Antibody Fv variants against human group IID secretory phospholipase A2

The binder, an antibody Fv, covers a surface of helices and loops on human group IID secretory phospholipase A2, where exposed aliphatic and aromatic side chains lie beside a cluster of lysines and arginines. All structures and binding outcomes here are computed predictions, with no measurements behind them.

Target: GILNLNKMVKQVTGKMPILSYWPYGCHCGLGGRGQPKDATDWCCQTHDCCYDHLKTQGCSIYKDYYRYNFSQGNIHCSDKGSWCEQQLCACDKEVAFCLKRNLDTYQKRLRFYWRPHCRGQTPGC

Starting Fv: VH: QVQLQQSGPRLVRPSQTLSLTCAISGDSVSSSFHEWSWIRQSPSRGLEWLGRTIYFLGFFNDYAVSVKSRITVNPDTSRNQFTLQLNSVTPEDTALYYCARLGSHERGEGRLYWGQGTLVTVSS VL: QSALTQPASVSGSPGQSITISCTGTSSDIGSDDVVSWYQQHPDKAPKVLLYDVSERASGVSSRFSGSKSGNTASLTISGLQAEDQADYHCSSDVDDVRLVFGGGTKLTVL

Predicted structure:
């Protein structure tokens, strides 16, 4: 669920997601439109696509709870949950590390970006 | 148009809890990514941010380190307001208290909104 | 202490330009940090002038402009007018969590 994602992203990136990522750019947070603003925003667009796929498979992406361990800088998703829980954990793991890889180009100016200014072709999945 | 109306006592005794309320009109306390903050102003400290609540699929709170052990900010969606509670006050908590909708997400409009201010004196 | 440093006071004559500085350490005002400026008249709440270093809030005159170089942000007021006499505060985001304010600058128009 959202609490899983929030905790995992904080563990991996060291940033508070509610302030640093969910209001970021055009694709972080809930859905998105237009051309992603930078590499960090692209991480979120890819994550949106991952979630959209799970929604089509009947998963409750915001409410399904999964278990994982964070150790030695890595995420280990539990293999004992449902298919949805395992896939949701995999989606969240991918975005968490994508965000970490792109910390060096993270831009505070893109926090709280005003979504009506998001323009250009919205990428497909 | 967004308006913030503050209410609460102006005099609080040392060791008691300071409680202030900020009623919101023209916006919702649960609008995604709108940051609802408490800020105080005193001659000795100038403007000092105390904490905030912010909504995205639930409320998330953060507090200034200087008051983190004593502060709570509570959103109330049914009354469309948010409150400040500051425990164990001392005379150093005497200040003019503001609530505010802060944030940089109002690009092109620049709409940061402040309440009218409440002068709170902490004295025996 | 990570307080932002502003001059305590500045003054200018009507029609002139003045600049108010706001300086922090690299952890308070770095290349990626966002700075805002507020105007406060006596007995009134602060009112935002600029955000994101240089963006004017709605309804704010183009006489107000902002910039940042190194660890210093600057507010410039051109064509100084009597109503510009007020206190001016800067702020910066720190740690993605904390908001830090400068000590404030009293502007006197002579």
């Amino acid at each position: 669920g959202i609490l899983n994602l929030n905790k995992m992203v904080k563990q991996v990136t060291g940033k508070m997601p509610i302030l640093s990522y969910w209001p970021y750019g055009c694709h972080c947070g809930l859905g998105g439109r237009g051309q992603p603003k930078d590499a960090t925003d692209w991480c979120c667009q890819t994550h949106d696509c991952c979630y959209d796929h799970l929604k089509t498979q009947g998963c409750s992406i915001y409410k399904d709870y999964y278990r994982y361990n964070f150790s030695q800088g890595n995420i280990h998703c539990s293999d004992k949950g449902s298919w949805c829980e395992q896939q949701l954990c995999a989606c969240d793991k991918e975005v968490a590390f994508c965000l970490k890889r792109n910390l060096d180009t993270y831009q505070k100016r893109l926090r709280f970006y005003w979504r009506p200014h998001c323009r250009g072709q919205t990428p497909g999945c | 148009q967004v308006q913030l109306q503050q209410s609460g006592p102006r005099l609080v005794r040392p060791s008691q809890t300071l409680s202030l309320t900020c009623a919101i009109s023209g916006d919702s306390v649960s609008s995604s990514f709108h940051e609802w903050s408490w800020i105080r102003q005193s001659p000795s400290r100038g403007l000092e941010w105390l904490g905030r609540t912010i909504y995205f699929l639930g409320f998330f709170n953060d507090y200034a380190v200087s008051v983190k052990s004593r502060i709570t900010v509570n959103p109330d969606t049914s009354r469309n307001q948010f409150t400040l509670q500051l425990n164990s006050v001392t005379p150093e908590d005497t200040a003019l208290y503001y609530c505010a909708r802060l944030g940089s997400h109002e690009r092109g409009e620049g709409r940061l909104y402040w309440g009218q201010g409440t002068l709170v004196t902490v004295s025996s | 202490q990570s307080a932002l440093t502003q001059p305590a006071s500045v003054s200018g004559s009507p029609g002139q330009s003045i600049t108010i500085s706001c300086t922090g350490t690299s952890s308070d005002i770095g290349s990626d940090d966002v700075v805002s400026w507020y105007q406060q008249h006596p007995d009134k709440a602060p009112k935002v002038l600029l955000y994101d270093v240089s963006e004017r809030a709605s309804g704010v005159s183009s006489r107000f402009s902002g910039s940042k170089s190194g660890n210093t942000a600057s507010l410039t007021i051109s064509g100084l007018q009597a109503e510009d006499q007020a206190d001016y505060h800067c702020s910066s985001d720190v740690d993605d969590v904390r908001l830090v304010f400068g000590g404030g600058t009293k502007l006197t128009v002579l």

Numbering runs sequentially along each chain and follows no antibody scheme. Each step mutates the current lead, initially the starting Fv, and mutations carry forward only where stated.

1. Heavy-chain F56L and light-chain D96T go in together. F56 rests on target I18, W22 and L30, while D96 salt-bridges target K15 and K108 and hydrogen-bonds to S20. Incorporating both is predicted to reduce affinity sharply. No reliable pose emerges, and the two effects cannot be separated here.

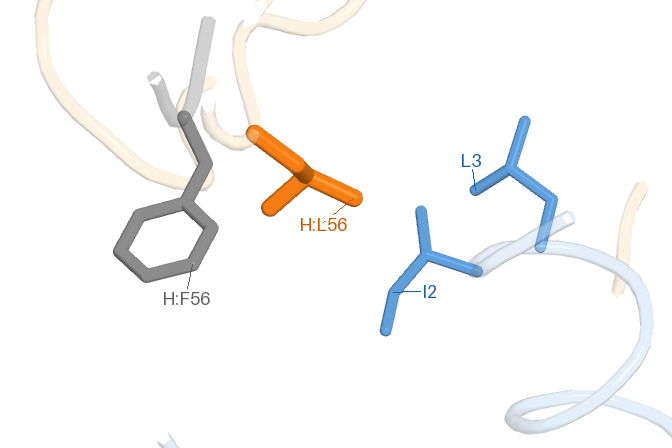
Heavy-chain F56L near target I2 and L3, with the previous binder overlaid on the new pose (old side chain gray, new orange, target blue). Throughout, dashed lines are the polar contacts of just the one model drawn; some don't hold up in repeat predictions, and the text doesn't count them.

2. Heavy-chain F33R replaces a CDR-H1 ring lying against target I18, W22, P23 and F112. Modeling suggests that the binder gains affinity, and this becomes the current lead. The pose shifts, and R33 hydrogen-bonds to the backbone of target P23 and Y113. These bonds plausibly outweigh repulsion from nearby target R115.

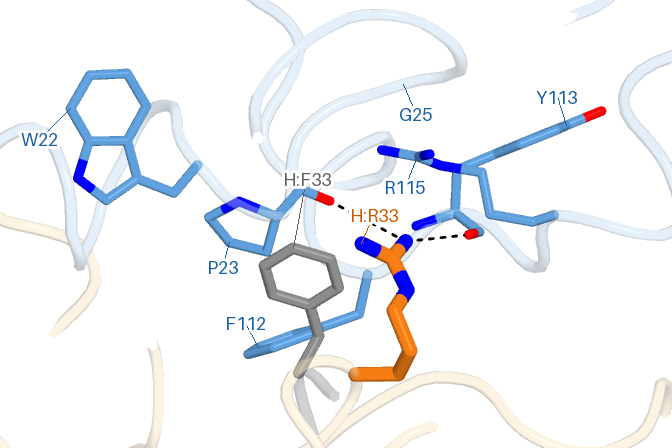
Heavy-chain F33R, overlaid, with target W22, P23, F112, Y113 and R115.

3. Heavy-chain H105N alters a CDR-H3 residue whose backbone hydrogen-bonds to target W114. The predicted consequence is roughly preserved binding. N105 makes no steady contact, so that bond seems dispensable.

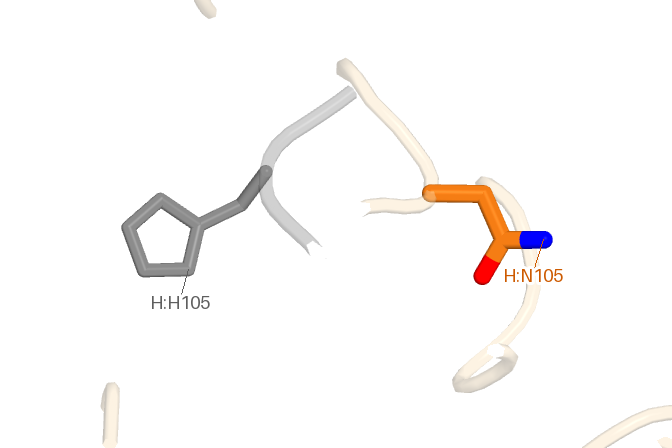
Heavy-chain H105N, overlaid, with no target residue close enough to draw.

4. Heavy-chain F56L, now alone, removes the CDR-H2 ring from target I18, W22, G29 and L30. According to the prediction, this variant binds far worse than the current lead. Its placement is uncertain, but leucine probably cannot cover this hydrophobic patch as a flat ring does.

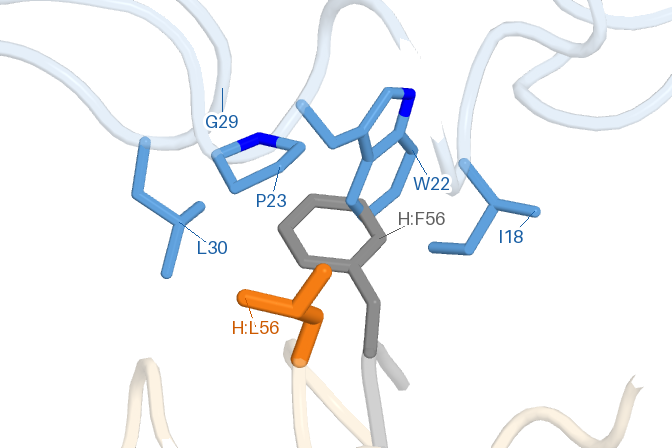
Heavy-chain F56L with target I18, W22, G29 and L30.

5. Heavy-chain R33L replaces the arginine bonded to the backbone of target P23 and Y113. Incorporating it is expected to reduce affinity greatly. The model finds no dependable pose; leucine's inability to donate side-chain hydrogen bonds is a likely cause.

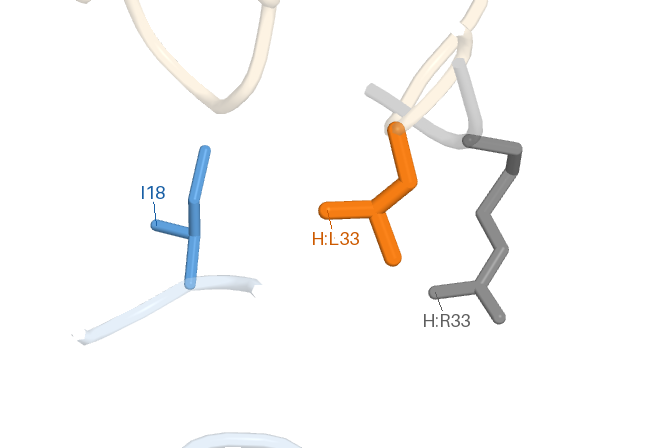
Heavy-chain R33L, overlaid, with target I18.

6. Light-chain D96L changes a CDR-L3 aspartate that, in the current lead, touches target L19. Modeling suggests that the binder loses much of its affinity. L96 lies against target K15, Y106 and K108, while light-chain V34 loses K108. A hydrophobic side chain probably suits these lysines less well than an acid.

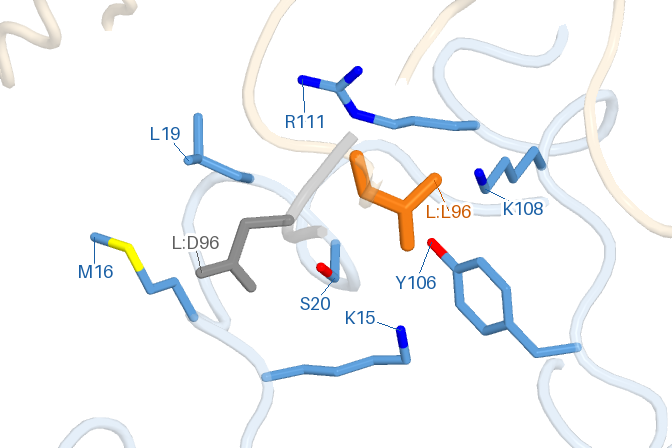
Light-chain D96L with target K15, L19, Y106 and K108.

7. Heavy-chain H105D puts an acid at the position whose backbone bonds to target W114. The computed consequence is weakened binding. D105 only grazes target W114 and H117. Since asparagine gives up the same bond harmlessly, the negative charge is the likelier problem.

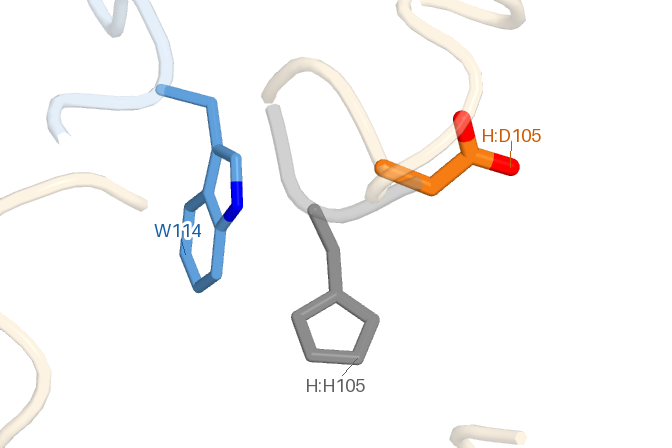
Heavy-chain H105D with target W114.

8. Heavy-chain H34M replaces a CDR-H1 histidine that just brushes target F112. According to the prediction, this variant probably binds worse than the current lead. M34 is equally peripheral, and heavy-chain I54 moves from target I18 to L19. The contacts offer no clear explanation.

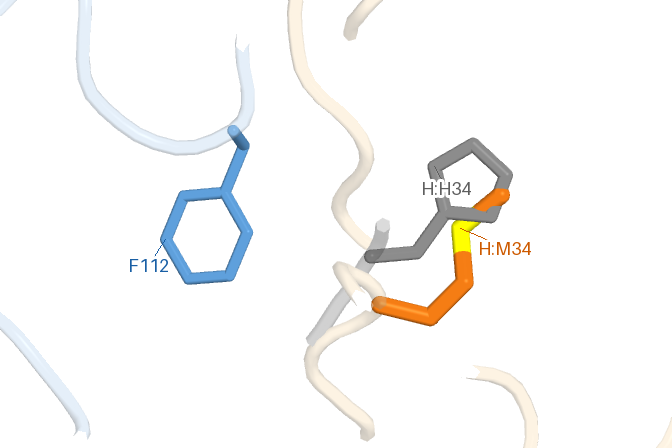
Heavy-chain H34M with target F112.

9. Heavy-chain I54F and light-chain V97L enlarge two hydrophobic residues: I54 touches target I18 and F112, and V97 touches target R111. Incorporating both is predicted to leave affinity about unchanged. F54 trades target F112 for L19, and L97 adds target L19, S20 and K108. Heavy-chain F56 loses target L30 and heavy-chain F60 loses target I18, so gains and losses may cancel.

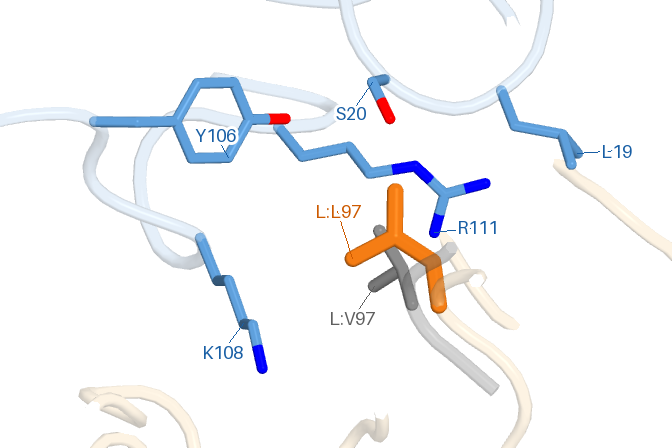
Light-chain V97L with target L19, S20, K108 and R111.

10. Heavy-chain F56W enlarges the ring seated on target I18, W22, G29 and L30. Modeling suggests a large loss of affinity. No convincing pose is found. Aromatic character alone seems insufficient, and the indole may be too bulky.

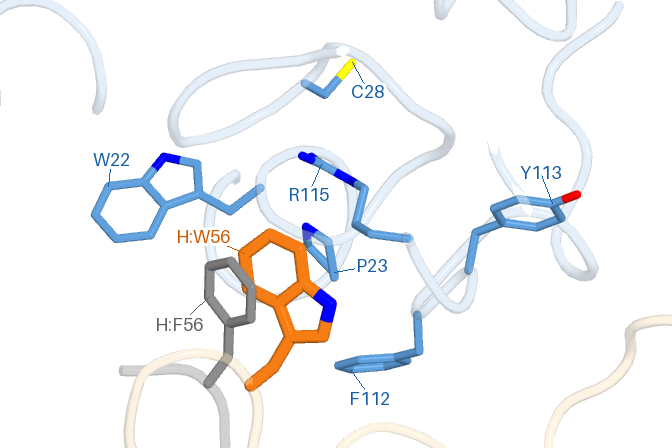
Heavy-chain F56W, overlaid, with target W22, P23, F112 and Y113.

11. Heavy-chain R33V and R111Q remove two arginines that hydrogen-bond to the target backbone, the first at P23 and Y113, the second at R109 and the target's own R111. The predicted consequence is greatly weakened binding. The complex cannot be placed reliably. Losing those bonds is a plausible cause, though neither mutation is tested alone.

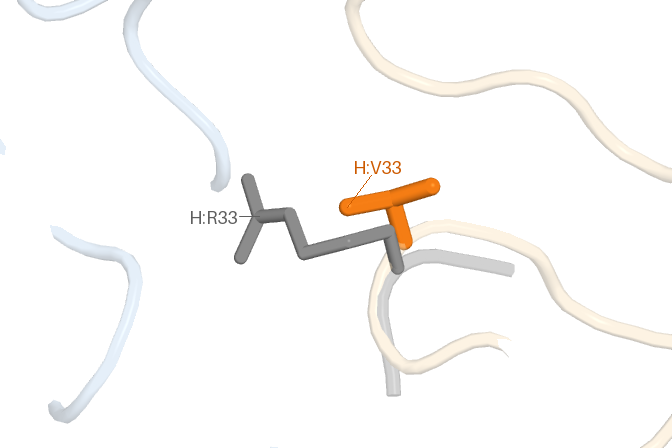
Heavy-chain R33V, overlaid, with no target residue within drawing range.

12. Heavy-chain R33Y accompanies light-chain V97D. R33 bonds to the backbone of target P23 and Y113, and V97 leans on target R111. According to the prediction, the pair binds worse than the current lead. D97 salt-bridges target R111, while Y33 lies along target W114, R115 and P116 without the backbone bonds. The new bridge may not repay their loss.

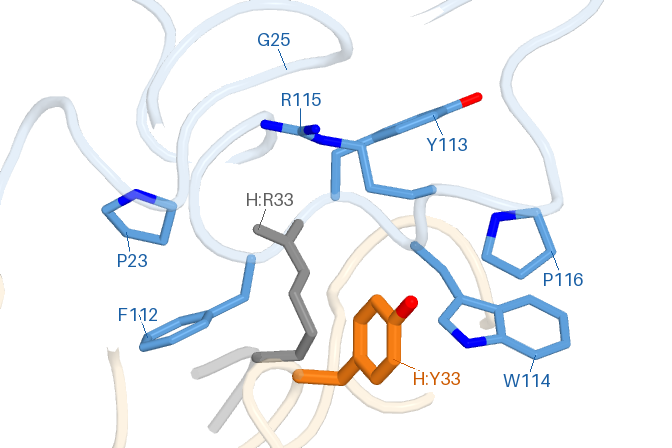
Heavy-chain R33Y with target P23, Y113, W114, R115 and P116.

13. Heavy-chain F56H puts a smaller, polar ring where phenylalanine meets target I18, W22, G29 and L30. Incorporating it is expected to reduce affinity steeply. H56 hydrogen-bonds to target W22 but no longer reaches L30. Taken with leucine and tryptophan, this suggests that the patch needs phenylalanine's size, shape and nonpolar face together.

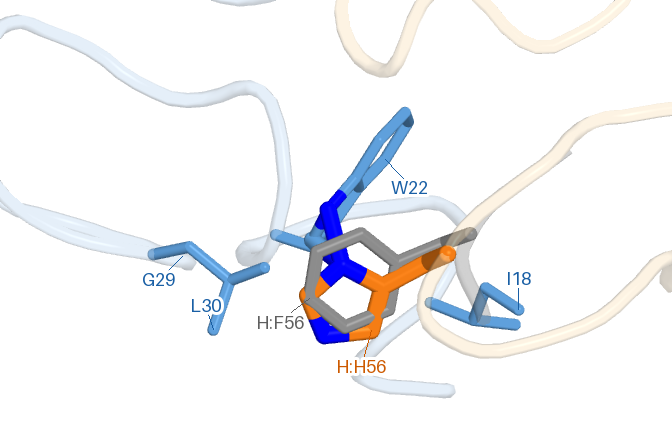
Heavy-chain F56H with target I18, W22, G29 and L30.

14. Light-chain D33W replaces a CDR-L1 aspartate in marginal contact with target R109. Modeling suggests that the binder loses a great deal of affinity. With no trustworthy pose, the cause stays open: added bulk, loss of an acid beside a basic surface, or both.

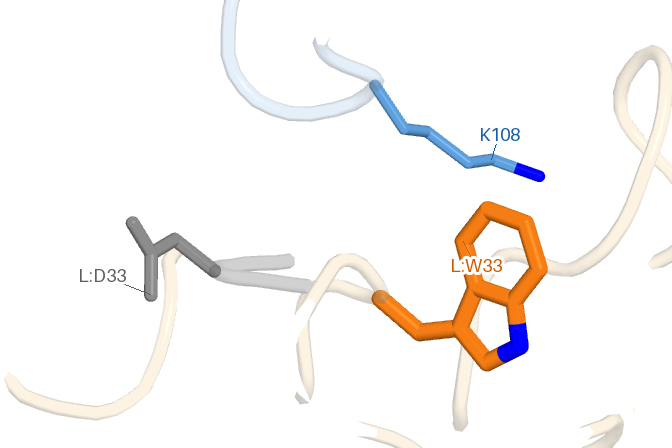
Light-chain D33W, overlaid, with target K108.

15. Heavy-chain H34Y changes the histidine at the edge of target F112. The computed consequence is weakened binding. Y34 also scarcely meets that ring, and light-chain V34 loses target R109. Since methionine seems unfavorable too, histidine may act indirectly, perhaps by supporting the loop's shape.

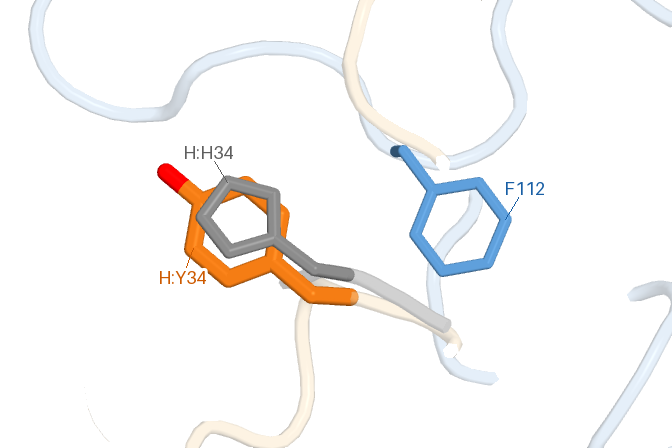
Heavy-chain H34Y with target F112.

16. Heavy-chain R33Y and H105N alter the residues hydrogen-bonded to target P23 and Y113, and to target W114, respectively. According to the prediction, this variant binds far worse than the current lead. No pose is well defined. H105N alone is neutral in step 3, which points to R33Y, at least in this pairing.

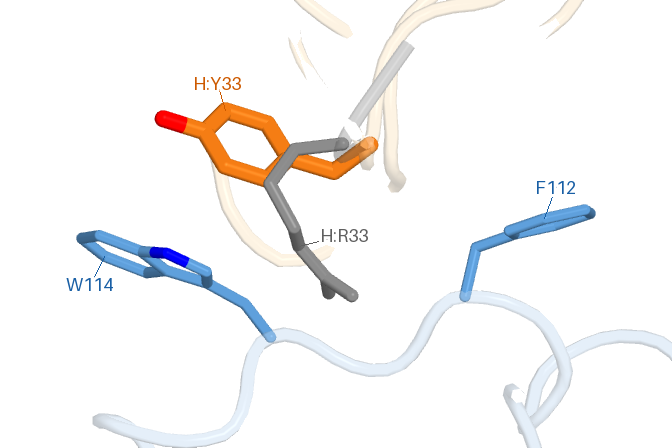
Heavy-chain R33Y, overlaid, with target F112 and W114.

17. Heavy-chain H105N accompanies light-chain V94D. The H105 backbone bonds to target W114, and V94, in CDR-L3, only skims target K108. Incorporating both is predicted to boost affinity greatly, and the variant becomes the current lead. N105 has no stable contact, but the backbones of light-chain D94 and D95 hydrogen-bond to target K108 and K15, respectively. Comparison with step 3 credits V94D in this background. It may settle the loop while adding negative charge near the lysines.

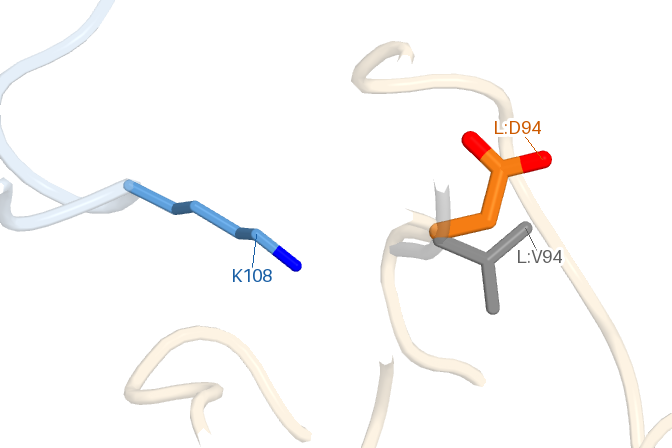
Light-chain V94D with target K108.

18. Heavy-chain E35Y and S104V go in together. E35 salt-bridges target R111 and touches F112, while S104 rests on target W114. Modeling suggests that affinity falls sharply. Y35 bonds to the backbone of target L19 and V104 adds target F112, but the salt bridge disappears, as does the bond from heavy-chain R33 to target Y113. These polar losses probably outweigh the added packing, though neither mutation can be singled out.

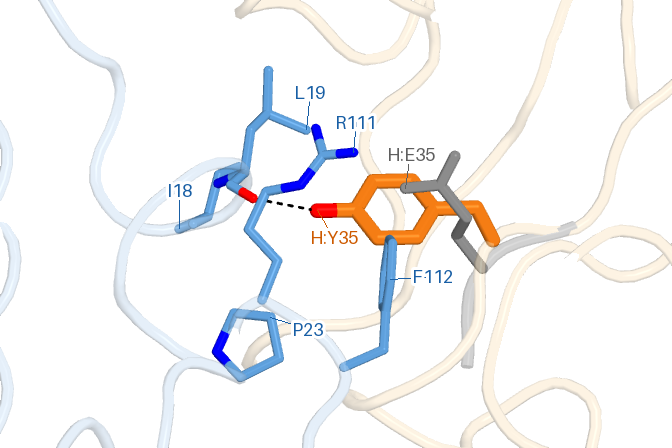
Heavy-chain E35Y with target L19, R111 and F112.

19. Light-chain D93E lengthens an acid that touches target K108 and bonds to it through its own backbone. The predicted consequence is strengthened binding, and the variant becomes the current lead. E93 keeps the backbone bond and gains no partner, so the contacts do not explain the improvement.

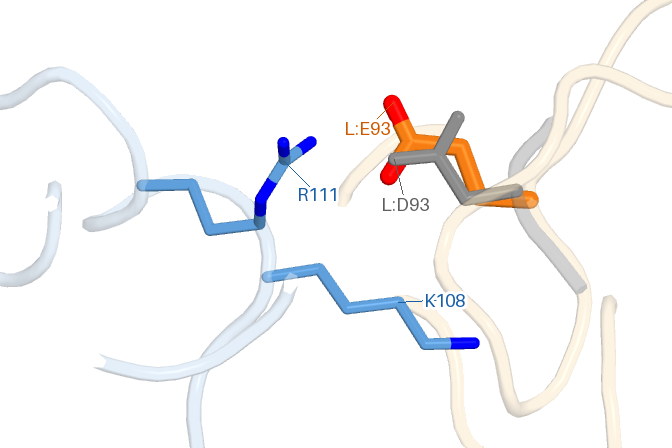
Light-chain D93E with target K108 and R111.

The best design overall is that of step 19, carrying heavy-chain F33R and H105N with light-chain D93E and V94D. It is predicted to bind far better than the starting Fv, and its interface is modeled with confidence.

Final Fv: VH: QVQLQQSGPRLVRPSQTLSLTCAISGDSVSSSRHEWSWIRQSPSRGLEWLGRTIYFLGFFNDYAVSVKSRITVNPDTSRNQFTLQLNSVTPEDTALYYCARLGSNERGEGRLYWGQGTLVTVSS VL: QSALTQPASVSGSPGQSITISCTGTSSDIGSDDVVSWYQQHPDKAPKVLLYDVSERASGVSSRFSGSKSGNTASLTISGLQAEDQADYHCSSEDDDVRLVFGGGTKLTVL

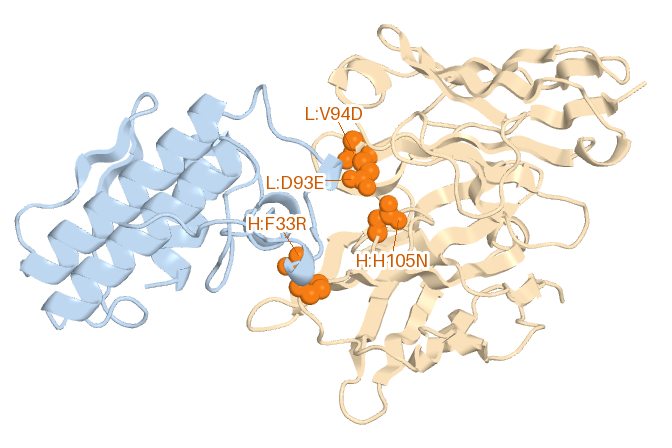
The final complex, with the target pale blue, the binder pale orange and side chains that differ from the start as orange spheres.

The predictions favor a binder that meets this target's hydrophobic patch mainly with the heavy chain and its basic cluster with an acidic light chain. Heavy-chain position 56 favors phenylalanine against target I18, W22, G29 and L30, with heavy-chain I54 and F60 covering nonpolar surface nearby. Heavy-chain position 33 favors arginine, which can hydrogen-bond to the target backbone, over every aliphatic or aromatic residue tried. Heavy-chain E35, paired with target R111, appears worth keeping, although that evidence comes from a double mutation.

Around target K15, K108 and R109, the models favor light-chain glutamate at 93 and aspartate at 33, 94 and 96. They argue against large hydrophobic residues at light-chain 33 or 96, and against leucine, histidine or tryptophan at heavy-chain 56. Peripheral positions also need care: heavy-chain 34 is best left as histidine, and heavy-chain 105 accepts histidine or asparagine but fares worse with aspartate.